Interviewer: The target is a four helix bundle protein from Flavisolibacter.

Target sequence: MPIQPAYKTLDVYYLSKRLVVACYELTHDLPPEEKTNLVQYIRNAGVTVHLNIAQGGFFKKKKKRKQFIKTVKNALVVLDTAVQVLIEVKLVPTEKASELRELASACYTFFDDLKKQK

Starting binder: GAERQIAILRRSAAGDAEASREVETFARLRAAGRDPKALRISIYRLFLTVRRFPDGPDKQELRLFLQRELEAA

Folding the sequences together gives this model.
Amino acid sequence: MPIQPAYKTLDVYYLSKRLVVACYELTHDLPPEEKTNLVQYIRNAGVTVHLNIAQGGFFKKKKKRKQFIKTVKNALVVLDTAVQVLIEVKLVPTEKASELRELASACYTFFDDLKKQK
Amino acid sequence: GAERQIAILRRSAAGDAEASREVETFARLRAAGRDPKALRISIYRLFLTVRRFPDGPDKQELRLFLQRELEAA
Repeated sequence: MPIQPAYKTLDVYYLSKRLVVACYELTHDLPPEEKTNLVQYIRNAGVTVHLNIAQGGFFKKKKKRKQFIKTVKNALVVLDTAVQVLIEVKLVPTEKASELRELASACYTFFDDLKKQK
Repeated sequence: GAERQIAILRRSAAGDAEASREVETFARLRAAGRDPKALRISIYRLFLTVRRFPDGPDKQELRLFLQRELEAA
């Protein structure tokens, strides 16, 4: 039986799972020299987001929850920034990155909304 | 089926123009079945919109529906 959170945050768990898949899909065909550069940044950032959500860090004490949210949001910024670099250096057309950028935005917004809930 | 959940989406989004646009975009893309990437993006946006709907059985039904749609898309 897989271990899954039975929390109200199951939505973001599914979004972040798709996020990881999208990170691997976008970087699959990048040149070998990017495997130790932008591929690592993008894949590591996606995995960081998903693993933190699976741990349920947002249910911890206030100080730990703030650290969890910061870690996730920082990883999403790294991810989006790295994708922007791929577009600017023309390794990936804008259209190919659009789904990943929408996913990252949805995950980021989720944690802004969560922080505002009482 | 999906017709039921789309009706719930329309009802729940009523009075919110942006939410209603998102629901109609999703419904159109799902019915056309020709652009899986656009359909998935519409689902990501709906996850956020449904979170803002009133708590209750409709909201929980919609969450389960979106999870299934995301995995199928």

Designer: Every structure and binding effect here is computed, and none is measured.

Interviewer: The first round is L48K+R51N. Where do these binder residues sit?

Designer: Both are on helix 3. L48 touches the target's A106, T109 and F110, while R51 meets F110 and forms a salt bridge with D113. Predicted affinity rises, making this the baseline. K48 bridges to the target's E102 and hydrogen-bonds to S105, and N51 hydrogen-bonds to T109. These polar pairings probably outweigh the lost D113 bridge.

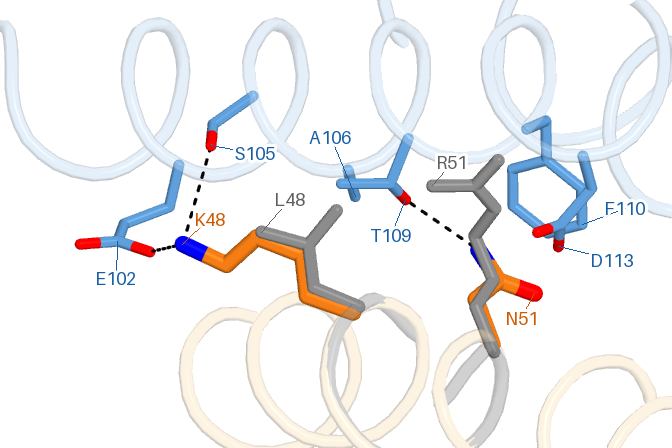
L48K+R51N near target E102, S105, T109 and F110, with the old binder overlaid on the new pose: old side chains gray, new ones orange, target residues blue. Each close-up shows one of several predicted models, with close polar atoms joined by dashes; only those that persist from model to model count as bonds in the text.

Interviewer: What about I41H+Q67Y?

Designer: I41, on helix 3, rests against the target's E99 and E102, and Q67, on helix 4, against Y14. The variant is predicted to bind far more weakly. It has no reliable placement, so contacts cannot explain why.

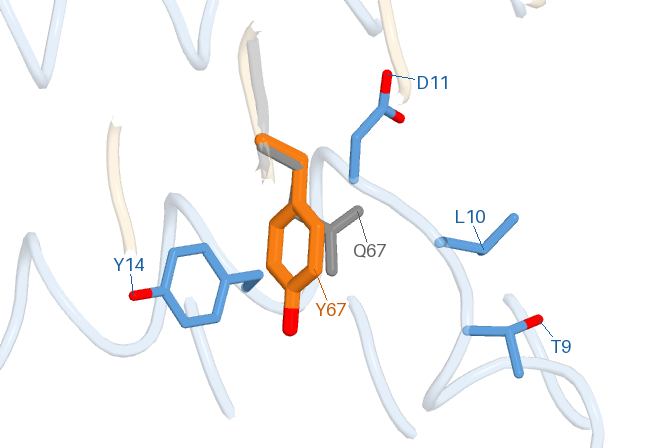
Q67Y near target D11 and Y14, overlaid on the earlier pose.

Interviewer: And R63M+Q67F?

Designer: R63, on helix 4, forms a salt bridge with the target's D11 and touches F110; Q67 meets Y14. Predicted affinity falls sharply, and the binding mode is uncertain. Methionine cannot pair with aspartate's charge, which may contribute.

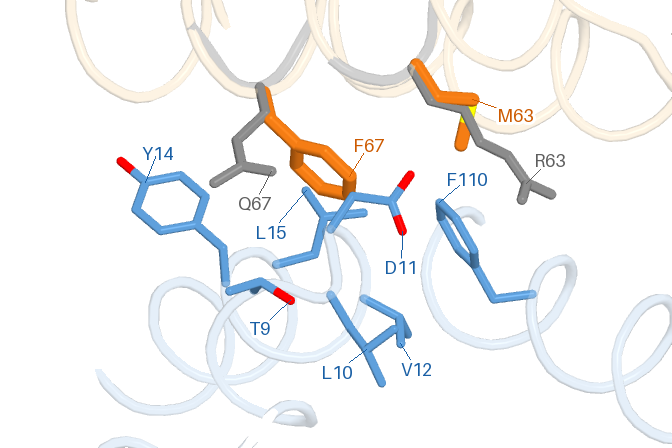
R63M+Q67F near target D11, Y14 and F110, overlaid on the earlier pose.

Interviewer: How does R63Y+Q67D fare?

Designer: It alters the same contacts with the target's D11, F110 and Y14. It underperforms badly in silico, with no dependable pose. Removing a positive charge and adding a negative one near D11 is plausibly unfavorable.

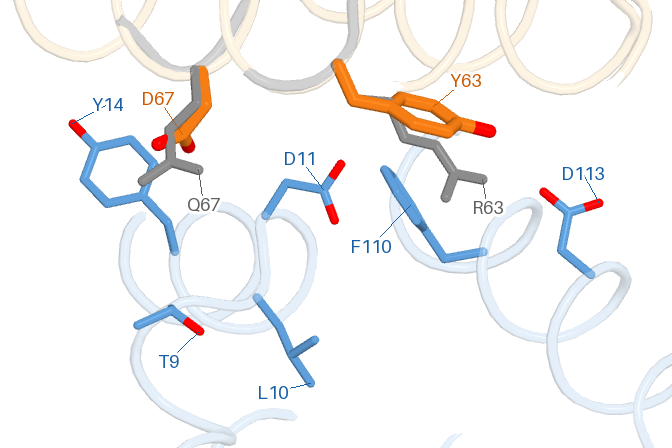
R63Y+Q67D near target D11, Y14 and F110, overlaid on the earlier pose.

Interviewer: What does K37V+R63L do?

Designer: K37, on helix 3, lies against the target's E99, and R63 pairs with D11. The change is predicted to be very damaging. The pose is unresolved, but losing two positive charges beside acidic residues is a likely cause.

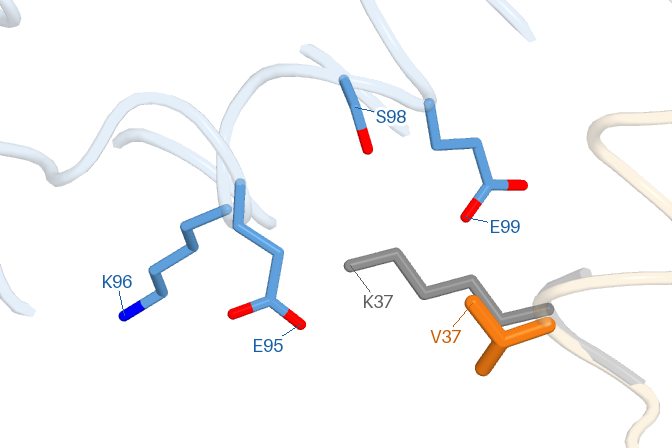
K37V near target E95 and E99, overlaid on the earlier pose.

Interviewer: Next is I41R+Q67H.

Designer: I41 contacts the target's E99 and E102, and Q67 contacts Y14. Predicted affinity falls steeply, leaving no trustworthy contacts to interpret. Arginine might seem suited to glutamates, but charge matching evidently guarantees nothing.

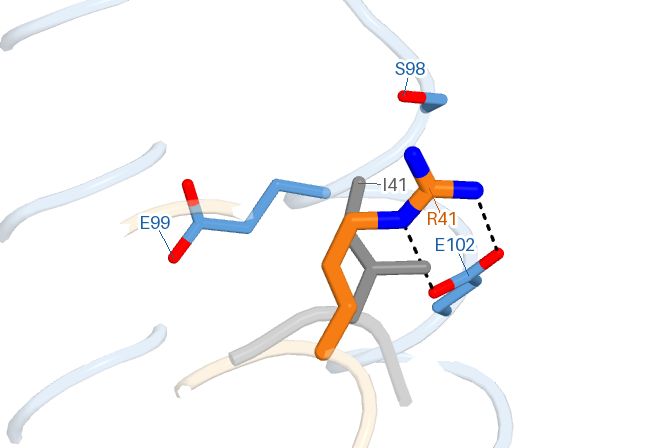
I41R near target S98, E99 and E102.

Interviewer: What happens with K37R+N51S?

Designer: K37 touches the target's E99, while N51 hydrogen-bonds to T109 and meets F110. This variant is predicted to bind more weakly. R37 gains bonds to the target's E95 and S98, but S51 only grazes T109 and D113. Serine may be too short to hold that end.

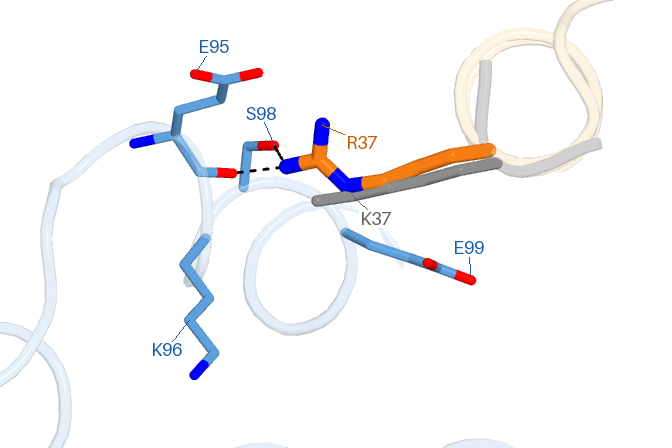
K37R near target E95, S98 and E99.

Interviewer: And R45Y+N51H?

Designer: R45, on helix 3, forms a salt bridge with the target's E102, and N51 bonds to T109. The pair is predicted to be strongly damaging. Y45 touches E102 without pairing charges, H51 bonds to D113 instead of T109, and the binder's Y44 loses the target's L15. Any of these could matter.

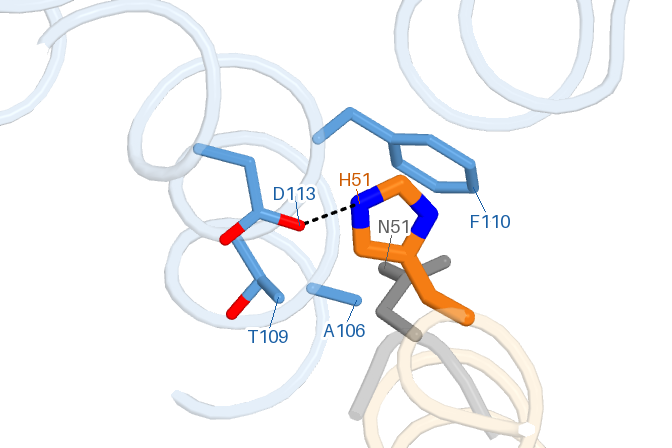
N51H near target T109, F110 and D113.

Interviewer: What about Y44W+K48D?

Designer: Y44, on helix 3, nestles among the target's L15, E99, E102 and L103, hydrogen-bonding to E99. K48 pairs with E102. The variant underperforms severely in silico and cannot be placed with confidence. Tryptophan may crowd the site, and aspartate would likely repel E102.

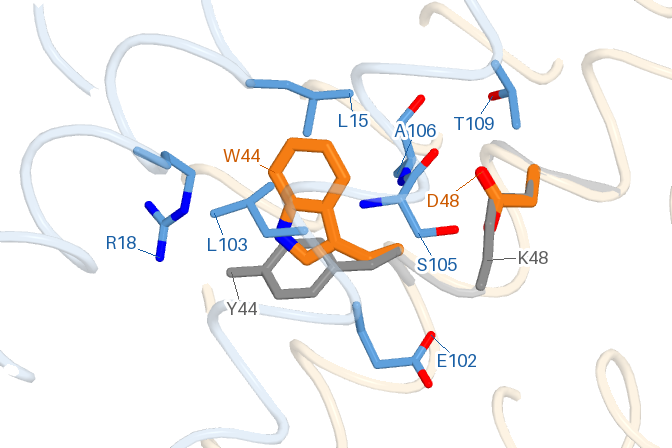
Y44W+K48D near target L15, E102 and L103, overlaid on the earlier pose.

Interviewer: How does K37R+D55P compare?

Designer: K37 touches the target's E99, while D55 sits in a binder loop without lasting target contact. The variant outperforms in silico and becomes the baseline. R37 forms salt bridges with the target's E95 and E99, and hydrogen-bonds to S98 and the E95 backbone, probably because arginine's broad tip can serve several partners. P55 stays off the interface but might stiffen the loop. This also points toward N51S as the earlier liability.

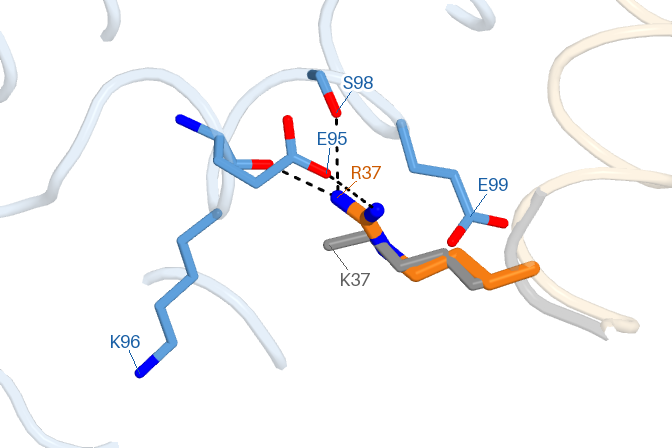
K37R near target E95, S98 and E99.

Interviewer: And A27V+F47Y?

Designer: A27, on helix 2, has no steady target contact. F47, on helix 3, lies against the target's D11, L15 and F110. The pair is predicted to be advantageous and joins the baseline. Y47 keeps the same partners, and V27 remains off the interface. The binder's L70 gains a backbone hydrogen bond to the target's R18, while L70 and its neighbor E71 leave the target's Y14. The contacts don't clearly explain the gain.

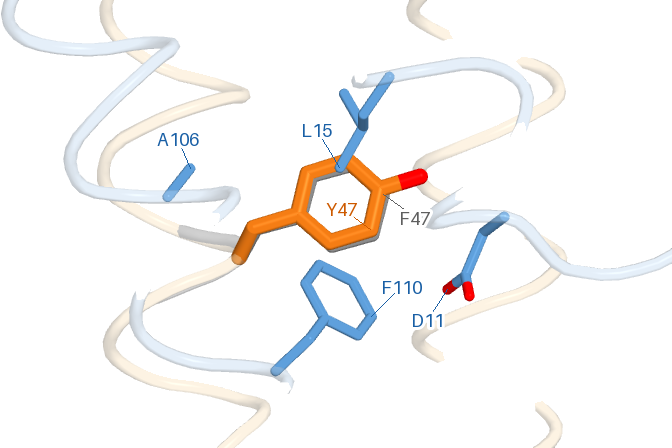
F47Y near target D11, L15 and F110.

Interviewer: What does I41E+K48Y do?

Designer: I41 lies against the target's E99 and E102; K48 bonds to E102 and S105. Predicted affinity falls heavily, with no credible pose. Adding an acid beside two glutamates while removing a positive charge probably creates repulsion.

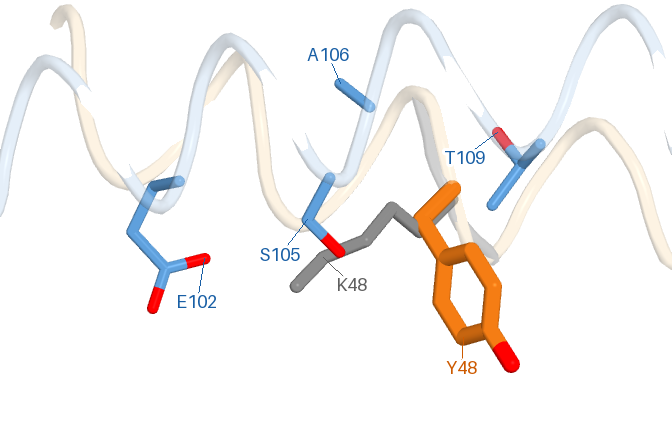
K48Y near target E102, S105 and T109, overlaid on the earlier pose.

Interviewer: And K48Y+N51S?

Designer: K48 holds the target's E102 and S105, and N51 holds T109. This design is predicted to bind much more weakly. Y48 lies against T109 and D113, S51 touches only F110, and R37 loses its E95 salt bridge and S98 bond. New contacts elsewhere apparently cannot replace that polar network.

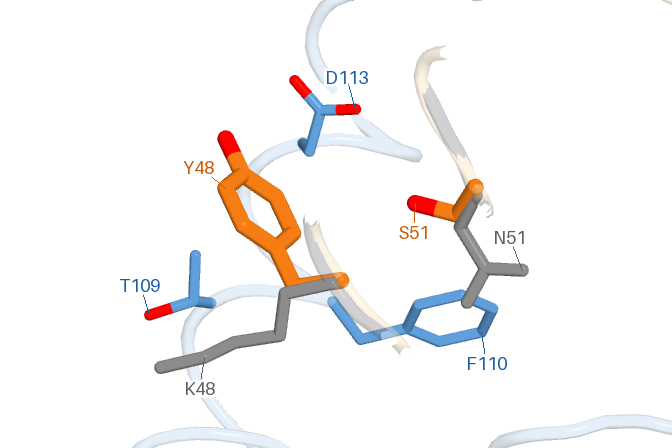
K48Y+N51S near target T109, F110 and D113, with the old binder overlaid on the new pose.

Interviewer: How about R37Q+N51M?

Designer: R37 engages the target's E95, S98 and E99, and N51 bonds to T109. The variant underperforms in silico. Q37 hydrogen-bonds only to E99, while M51 touches T109, F110 and D113 without hydrogen bonding. The lost polar links may be responsible.

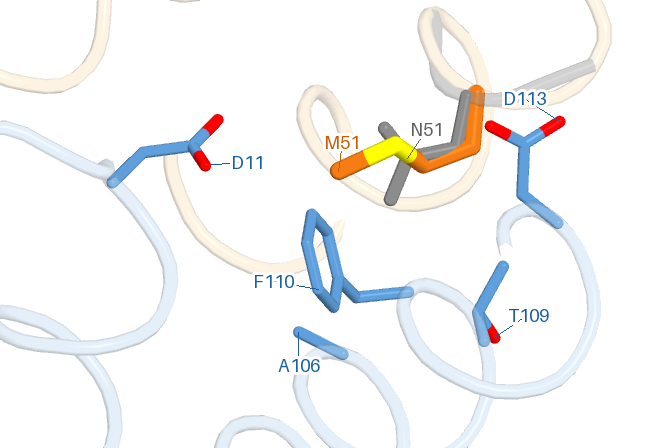
N51M near target T109, F110 and D113.

Interviewer: What happens with R45H+K48R?

Designer: R45 and K48 both form salt bridges with the target's E102. Predicted affinity falls. H45 hydrogen-bonds to E102 and R48 to S105, but both bridges vanish, as does L70's bond to the target's R18. Leaving E102 without a charged partner is the likely cost.

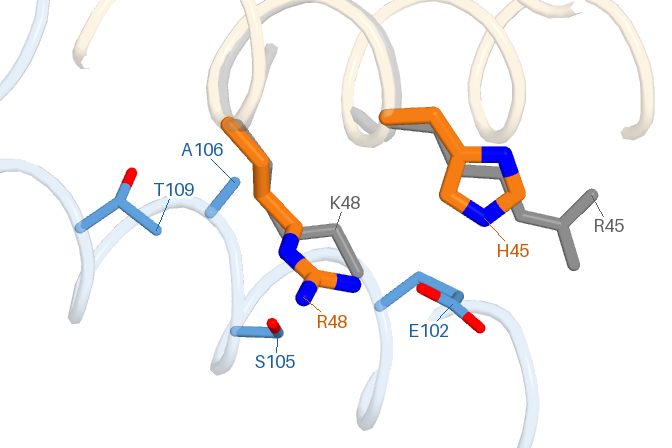
R45H+K48R near target E102, S105 and T109.

Interviewer: And R37Q+K48R?

Designer: R37 bonds to the target's E95, S98 and E99, and K48 to E102 and S105. The pair is predicted to be tolerated, with little change, so the baseline stays. R48 reproduces lysine's contacts, and Q37 bonds only to E99. Unless these effects offset each other, N51M and R45H probably explain the previous two losses.

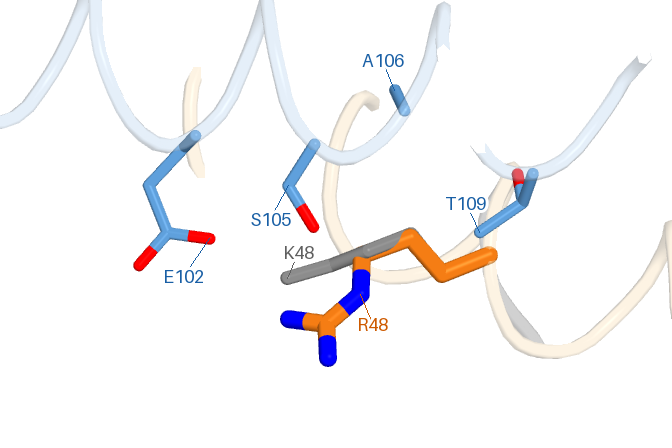
K48R near target E102, S105, A106 and T109.

Interviewer: Which design is best overall?

Designer: The one carrying A27V+K37R+F47Y+L48K+R51N+D55P, which is predicted to bind far more tightly than the start, with a confidently modelled interface.

Final binder: GAERQIAILRRSAAGDAEASREVETFVRLRAAGRDPRALRISIYRLYKTVNRFPPGPDKQELRLFLQRELEAA

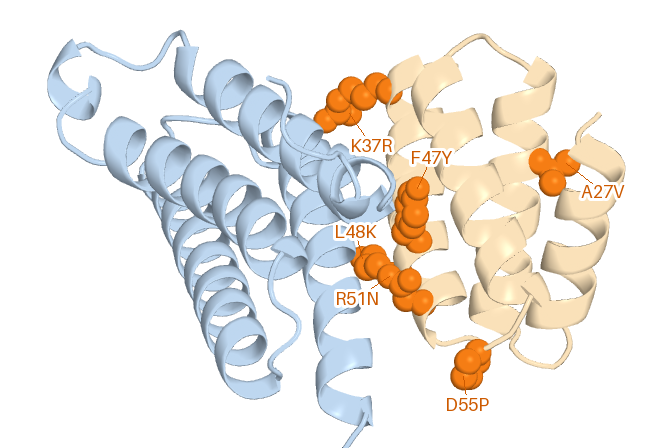
The final complex, with the target pale blue, the binder pale orange and changed side chains as orange spheres.

Interviewer: What does this target want from a binder?

Designer: The predictions favor positive side chains facing its acidic residues: binder R45 and lysine or arginine at 48 for E102, R63 for D11, and R40 for E99. Arginine at 37 reaches E95 and E99, though glutamine can be tolerated. They also favor tyrosines at 44 and 47 against the target's L15, L103 and F110, asparagine at 51 for T109, and keeping I41 and Q67.

They disfavor acids at 41 or 48, tyrosine at 48, and losing the charge at 45 or 63. Because every mutation comes paired with another, each single-position preference remains an inference.